Biochemist: The target is a non-heme iron oxygenase ferredoxin subunit from Nitrososphaerota: MGKIFAGSASDFPEGSINQVTLDGRDIAIVNINGKYYAVDDTCTHAGASLAEGKIDGDNLVCGWHGAEFDCTTGKLAKFPAPIRDLTPYTIHEEDGNIYVEVL

The starting design is a 64-residue minibinder: NNHRRKPKFTKKELKKIFEKYAKKMDKEDREKFKIAYEYYIENDGDYKFQDDDEFVDFLKSFFQ

A model of the two together, with the target as the first chain:
Amino acid sequence: MGKIFAGSASDFPEGSINQVTLDGRDIAIVNINGKYYAVDDTCTHAGASLAEGKIDGDNLVCGWHGAEFDCTTGKLAKFPAPIRDLTPYTIHEEDGNIYVEVL
Amino acid sequence: NNHRRKPKFTKKELKKIFEKYAKKMDKEDREKFKIAYEYYIENDGDYKFQDDDEFVDFLKSFFQ
Repeated sequence: MGKIFAGSASDFPEGSINQVTLDGRDIAIVNINGKYYAVDDTCTHAGASLAEGKIDGDNLVCGWHGAEFDCTTGKLAKFPAPIRDLTPYTIHEEDGNIYVEVL
Repeated sequence: NNHRRKPKFTKKELKKIFEKYAKKMDKEDREKFKIAYEYYIENDGDYKFQDDDEFVDFLKSFFQ
């Protein structure tokens, strides 16, 4: 268990959702107003990539059925069916680089 | 690749499709179907369905 290099900060511009694969896990890196967040990239409803969706406030909006997850906590924010929360991951920004703690 | 396809159905037409198929469903399935429909419409869904069956299957997949 440790932090893993995800990319340069420039790979994750403001307002973006980018998928990275770290230690066999697909993780969405989200930049909202210069702050970085990391959650599972796989939507818990039907397995869509959340990086292919969009951002609405602090929420990731899945591109398939519109499930919304709070990217700061991973918790389900809005959807009419009971689906699991995403796992959130801790981000570290060091010397212009982004690292993710993968447990 | 075509960046955008024109919608096959308007919101009014989607409502008619919803109503047509909902009345054929039992109570439990109709309730789920309605919830999915309302969620899709209320969240300004703009997915371009090719025909009635594609829209109906999409709504059903909310609860699969």

How does it sit?

Structural biologist: Its second and third helices lie mostly against target loops. Binder Ile35, Tyr39 and Asn43, on helix 2, meet the target around Gly66 and Lys78 to Pro80. Binder Phe58, Ser61, Phe62 and Phe63, on helix 3, cover target His45, His65 and Phe79 to Ala81. Every structure and binding verdict here comes from computation, not experiment.

Biochemist: What happens on mutating the binder's phenylalanine 58 to glutamate?

Structural biologist: Phe58 rests against target His65. The mutation is predicted to diminish binding, and the variant has no reliable placement. A charged carboxylate probably substitutes poorly for a ring lying against histidine.

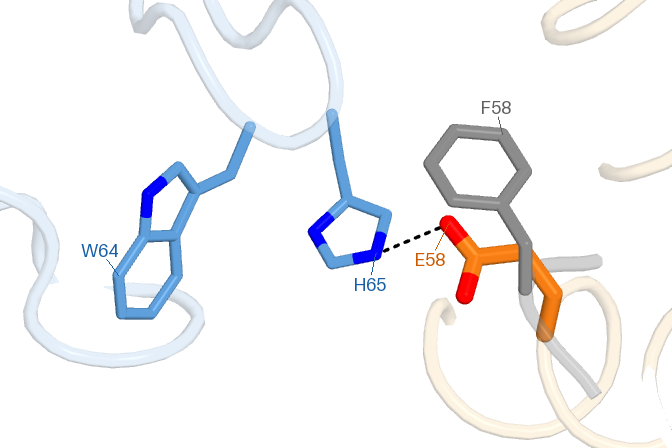
Phenylalanine 58 to glutamate, with the old side chain gray, the new one orange, and target Trp64 and His65 blue. Here and below, any dashes link polar atoms that lie close in one sampled model; the discussion ignores those that don't recur across predictions.

Biochemist: And phenylalanine 62 to tyrosine?

Structural biologist: Phe62 nestles against target His65, Phe79 and Pro80, while its backbone hydrogen-bonds to His45. Tyrosine is superior by the score and enters the baseline. It keeps those contacts and adds a hydrogen bond to the His65 backbone, so the hydroxyl likely secures a ring that already fits.

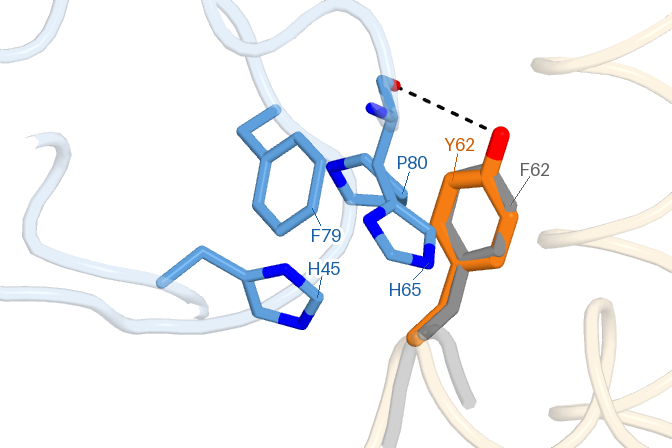
Phenylalanine 62 to tyrosine, among target His45, His65, Phe79 and Pro80.

Biochemist: What about tyrosine 39 to phenylalanine?

Structural biologist: Tyr39 lies against target Gly66, Lys78, Phe79 and Pro80, hydrogen-bonding to the backbones of Gly66 and Lys78. This variant is inferior by the score. The packing survives but both bonds vanish, suggesting that the hydroxyl matters here too.

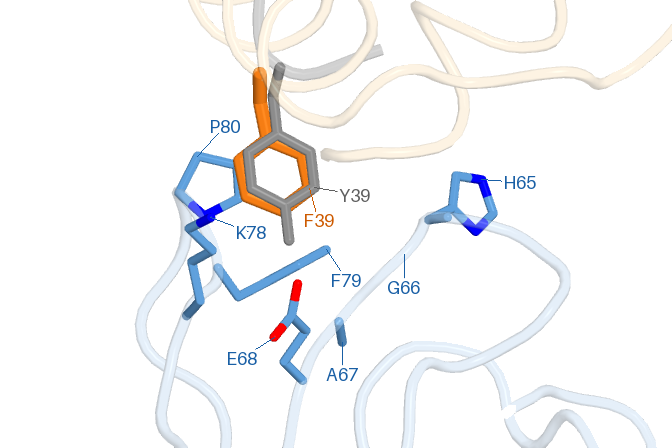
Tyrosine 39 to phenylalanine, near target Gly66, Lys78, Phe79 and Pro80.

Biochemist: How does aspartate 44 to valine fare?

Structural biologist: Asp44, on helix 2, has no consistent contact with the target. The mutation is predicted to boost binding and is carried forward. Val44 leans on target His65, where a compact nonpolar group plausibly packs better than a carboxylate that prefers water.

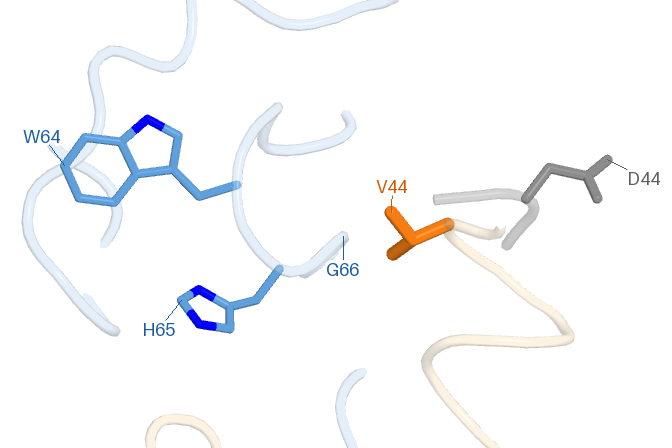
Aspartate 44 to valine, beside target Trp64, His65 and Gly66.

Biochemist: And isoleucine 35 to threonine?

Structural biologist: Ile35 sits against target Pro80. Predicted binding is essentially unchanged, and the baseline keeps isoleucine. The smaller, more polar threonine only grazes Pro80, so that contact seems to contribute little.

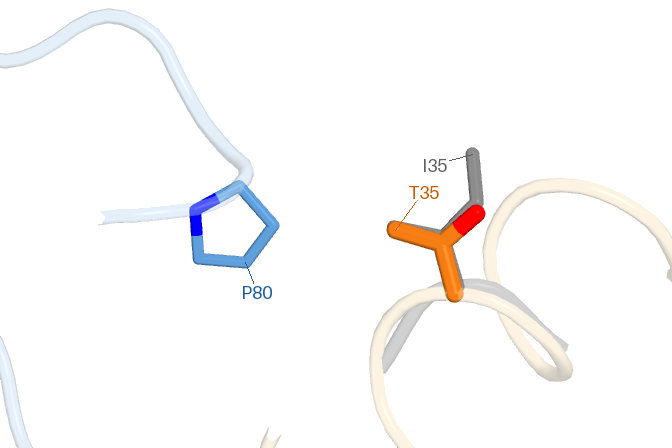
Isoleucine 35 to threonine, next to target Pro80.

Biochemist: What does tyrosine 62 to methionine do?

Structural biologist: Tyr62 hydrogen-bonds to target His45 and His65 and presses against His65, Phe79 and Pro80. Methionine is predicted to diminish binding sharply, and no dependable arrangement emerges. Though hydrophobic, it is flexible and lacks both ring and hydroxyl, which may explain the loss.

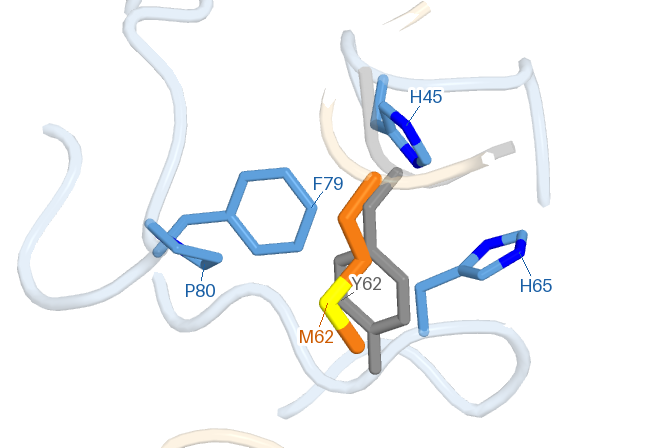
Tyrosine 62 to methionine, with target His45, His65, Phe79 and Pro80.

Biochemist: And glutamine 50 to aspartate?

Structural biologist: Gln50 occupies a binder loop without lasting target contact. The variant is about level by the score and is not retained. Asp50 finds no steady partner either, so its charge presumably lies too far away to matter.

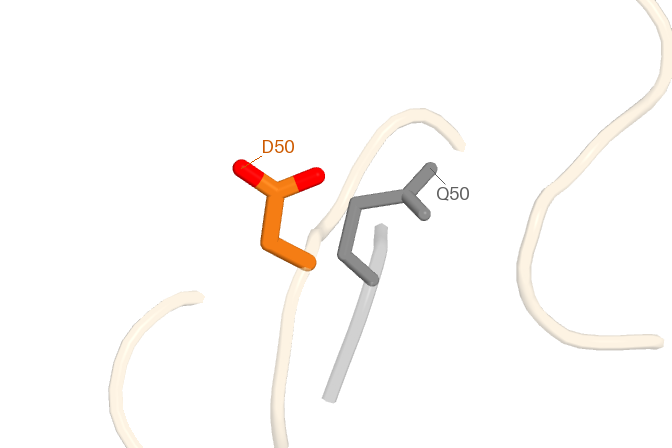
Glutamine 50 to aspartate, with no target residue near enough to draw.

Biochemist: Suppose asparagine 43 to glutamine comes with phenylalanine 63 to valine?

Structural biologist: Asn43 hydrogen-bonds to target Lys78, and Phe63 covers target Pro80 and Ala81. By the score, the pair is far inferior, and its position on the target is uncertain. A longer amide might miss Lys78, or valine might leave Pro80 uncovered, but the effects cannot be separated.

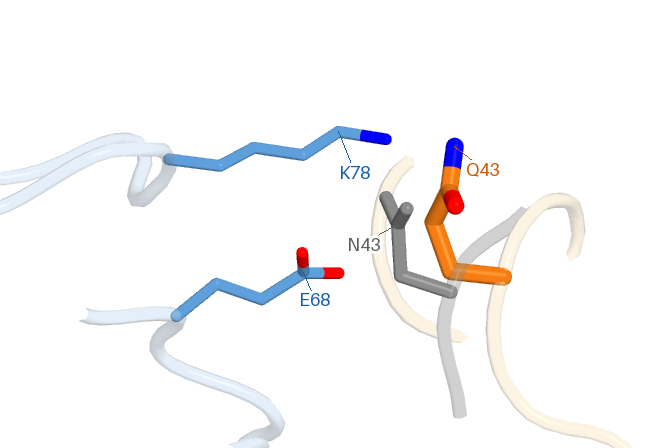
Asparagine 43 to glutamine, overlaid on the earlier design's pose near target Glu68 and Lys78.

Biochemist: How about valine 44 to leucine?

Structural biologist: Val44 touches target His65. Leucine is predicted to diminish binding, although it reaches target Gly66 as well as His65. The contacts alone do not explain this result, and valine stays.

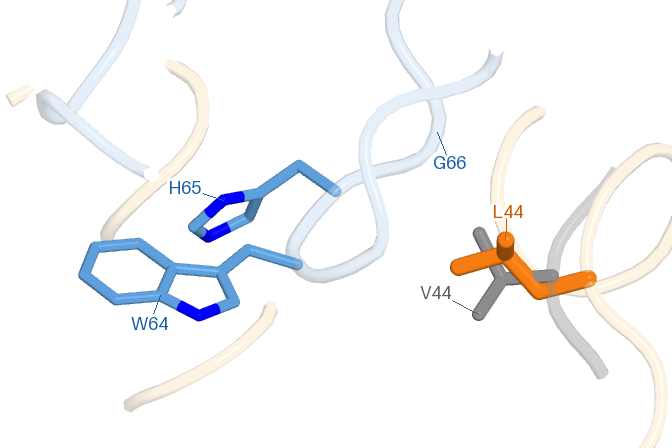
Valine 44 to leucine, beside target Trp64, His65 and Gly66.

Biochemist: And tyrosine 62 to phenylalanine?

Structural biologist: Tyr62 combines ring packing with its bond to the target's His65 backbone. The reversal is inferior by the score. Phe62 keeps the packing and the bond to target His45 but loses the one to His65, reinforcing the case for the hydroxyl.

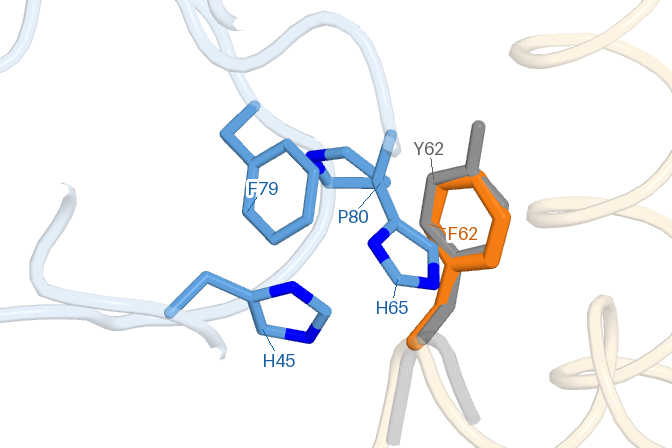
Tyrosine 62 to phenylalanine, among target His45, His65, Phe79 and Pro80.

Biochemist: What comes of isoleucine 35 to tryptophan?

Structural biologist: Ile35 contacts target Pro80. This mutation is predicted to diminish binding. Despite its size, tryptophan scarcely brushes Pro80. Threonine gives up similar contact without penalty, so awkward bulk is the likelier cause.

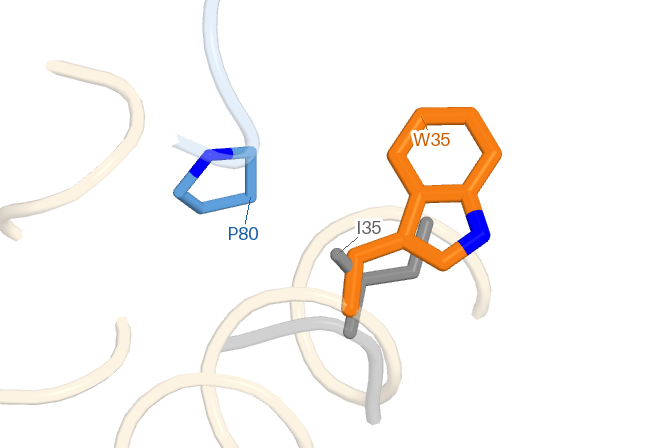
Isoleucine 35 to tryptophan, next to target Pro80.

Biochemist: And isoleucine 35 to alanine, together with tyrosine 47 to lysine?

Structural biologist: Ile35 meets target Pro80, while Tyr47, in a binder loop, has no stable target contact. The combination is superior by the score and becomes the baseline. Ala35 hardly reaches Pro80, but Lys47 hydrogen-bonds to the target's Gly63 backbone and lies along Trp64. Lysine's amine and hydrocarbon stem plausibly suit those partners, though neither mutation can take the credit alone.

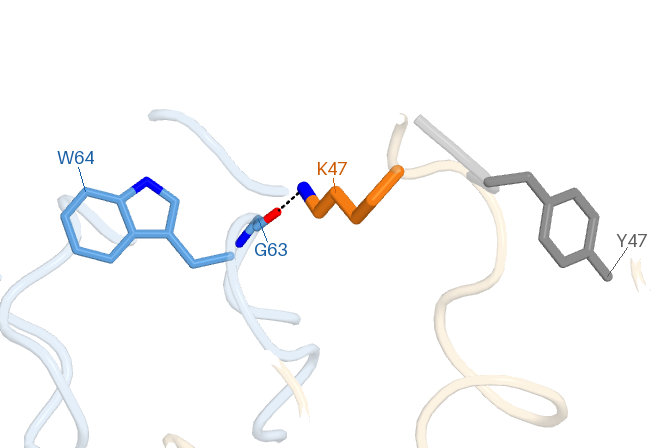
Tyrosine 47 to lysine near target Gly63 and Trp64, with the old binder overlaid on the new pose.

Biochemist: What about tyrosine 39 to isoleucine with phenylalanine 63 to asparagine?

Structural biologist: Tyr39 bridges target Gly66 and Lys78, and Phe63 rests on target Pro80 and Ala81. Together the mutations are predicted to diminish binding greatly, leaving no trustworthy placement. Removing both rings around Pro80 probably strips away too much packing.

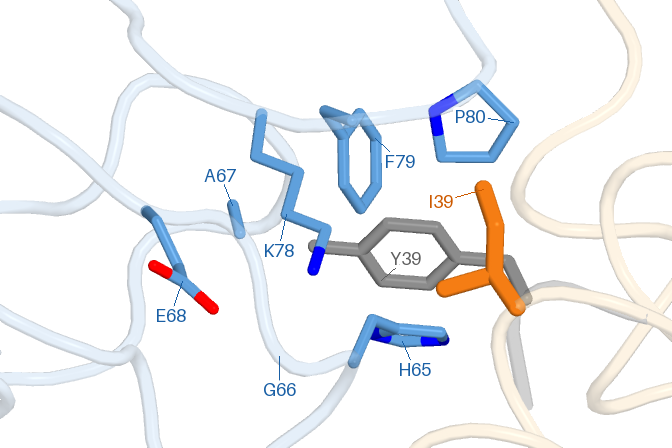
Tyrosine 39 to isoleucine, overlaid on the earlier design's pose near target Gly66, Lys78 and Pro80.

Biochemist: And tyrosine 39 to serine?

Structural biologist: Tyr39 reaches the backbones of target Gly66 and Lys78 while touching Phe79 and Pro80. Serine is far inferior by the score. It contacts only Pro80, and binder Asn43 also loses its bond to Lys78. The hydroxyl apparently needs the ring to carry it far enough.

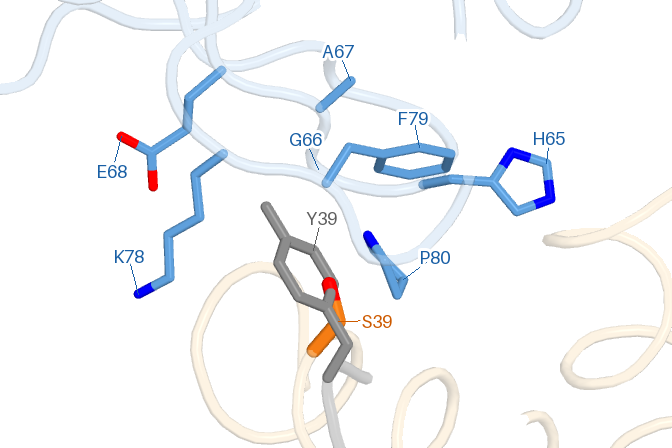
Tyrosine 39 to serine, near target Gly66, Lys78, Phe79 and Pro80.

Biochemist: How does tyrosine 39 to isoleucine fare alongside phenylalanine 63 to tyrosine?

Structural biologist: Both original rings touch target Pro80, with Tyr39 also bonding to target backbone. The variant is heavily inferior by the score and cannot be placed with confidence. Keeping position 63 aromatic is therefore not enough. The loss of Tyr39 is a likely cause, though the new hydroxyl could contribute.

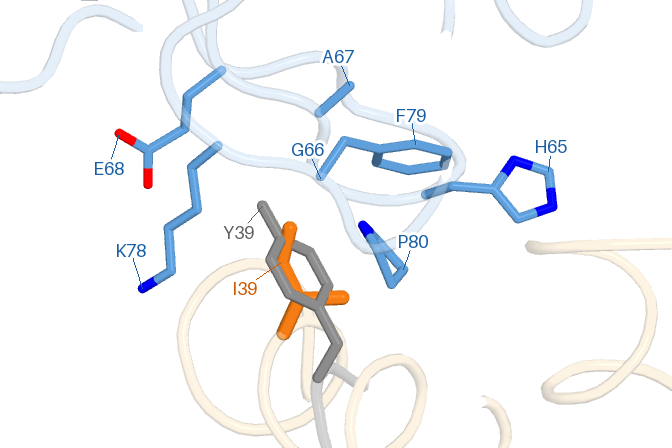
Tyrosine 39 to isoleucine, with target Gly66, Lys78, Phe79 and Pro80.

Biochemist: And serine 61 to asparagine plus phenylalanine 63 to isoleucine?

Structural biologist: Ser61 hydrogen-bonds to target His65 and, through its backbone, His45; Phe63 covers target Pro80 and Ala81. This pair is predicted to diminish binding substantially. Asn61 keeps the His45 bond but merely rests against His65, and Ile63 has no persistent contact. Binder Phe58 gains a backbone bond to His65, while binder Tyr62 loses its own to His45. Helix 3 may be shifting, through either mutation or both.

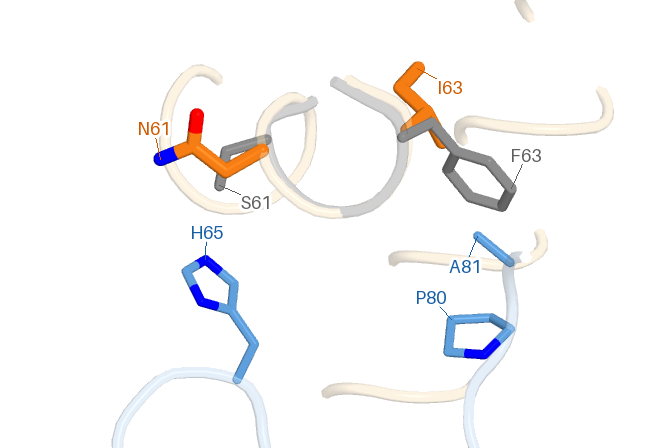
Serine 61 to asparagine and phenylalanine 63 to isoleucine, near target His65, Pro80 and Ala81.

Biochemist: What happens with tyrosine 39 to glycine?

Structural biologist: Tyr39 fits between target Gly66 and the stretch from Lys78 to Pro80. By the score, glycine is far inferior, with no clear docking arrangement. It removes the whole side chain and may also loosen helix 2.

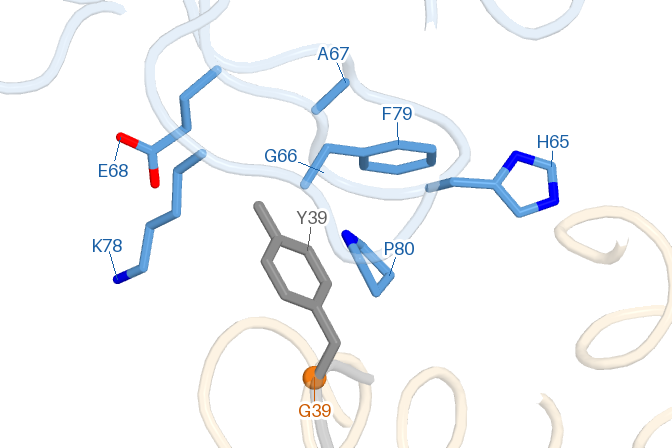
Tyrosine 39 to glycine, overlaid on the earlier design's pose near target Gly66, Lys78 and Pro80.

Biochemist: And tyrosine 39 to arginine with phenylalanine 58 to tyrosine?

Structural biologist: Tyr39 links target Gly66 and Lys78, and Phe58 leans on target His65. The combination is predicted to diminish binding severely, and its contacts are uncertain. Arginine can donate hydrogen bonds but probably cannot reproduce the ring's fit; the effect of Tyr58 is not isolated.

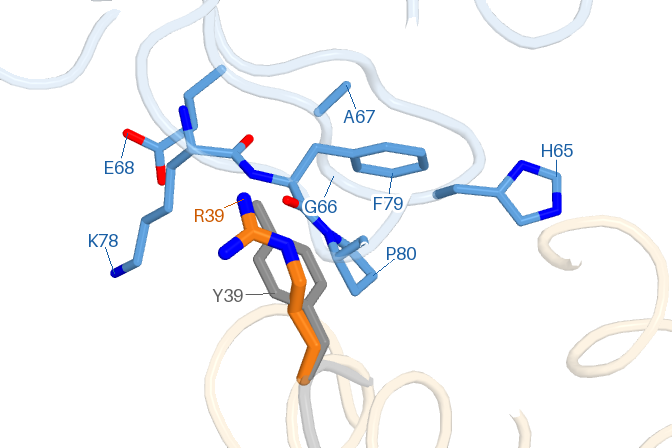
Tyrosine 39 to arginine, overlaid on the earlier design's pose near target Gly66, Lys78 and Pro80.

Biochemist: Which design leads overall?

Structural biologist: The one carrying Ala35, Val44, Lys47 and Tyr62. It is far superior to the start by the score, with a confidently predicted interface: NNHRRKPKFTKKELKKIFEKYAKKMDKEDREKFKAAYEYYIENVGDKKFQDDDEFVDFLKSYFQ

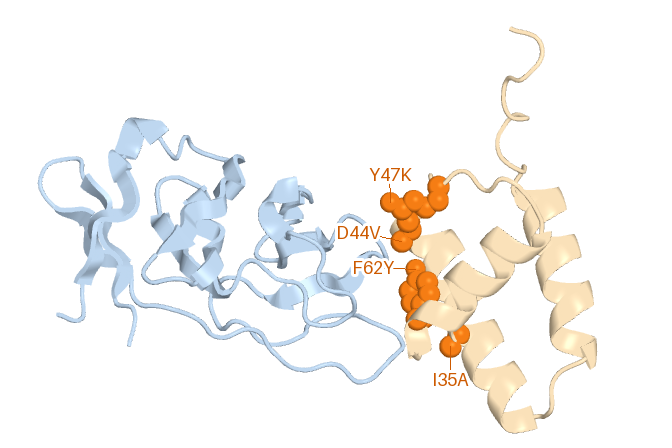
The final complex, with the target pale blue, the binder pale orange, and side chains differing from the start as orange spheres.

Biochemist: So what does this target want from a binder?

Structural biologist: The predictions favor aromatic packing around target His65, Phe79 and Pro80, secured by hydrogen bonds to target backbone. Binder Tyr39 and Tyr62 supply both. Phe58 and Phe63 extend the packing, while the short polar Asn43 and Ser61 bond to target Lys78 and His65, although positions 43, 61 and 63 change only in paired mutations.

At the edges, they favor lysine at binder position 47, reaching target Gly63 and Trp64, together with alanine at 35. Valine is preferred at 44, though its His65 contact is not a steady feature of the final interface. They argue against bulky tryptophan at 35, leucine at 44, acidic residues at 44 or 58, and above all losing the ring at 39 or 62.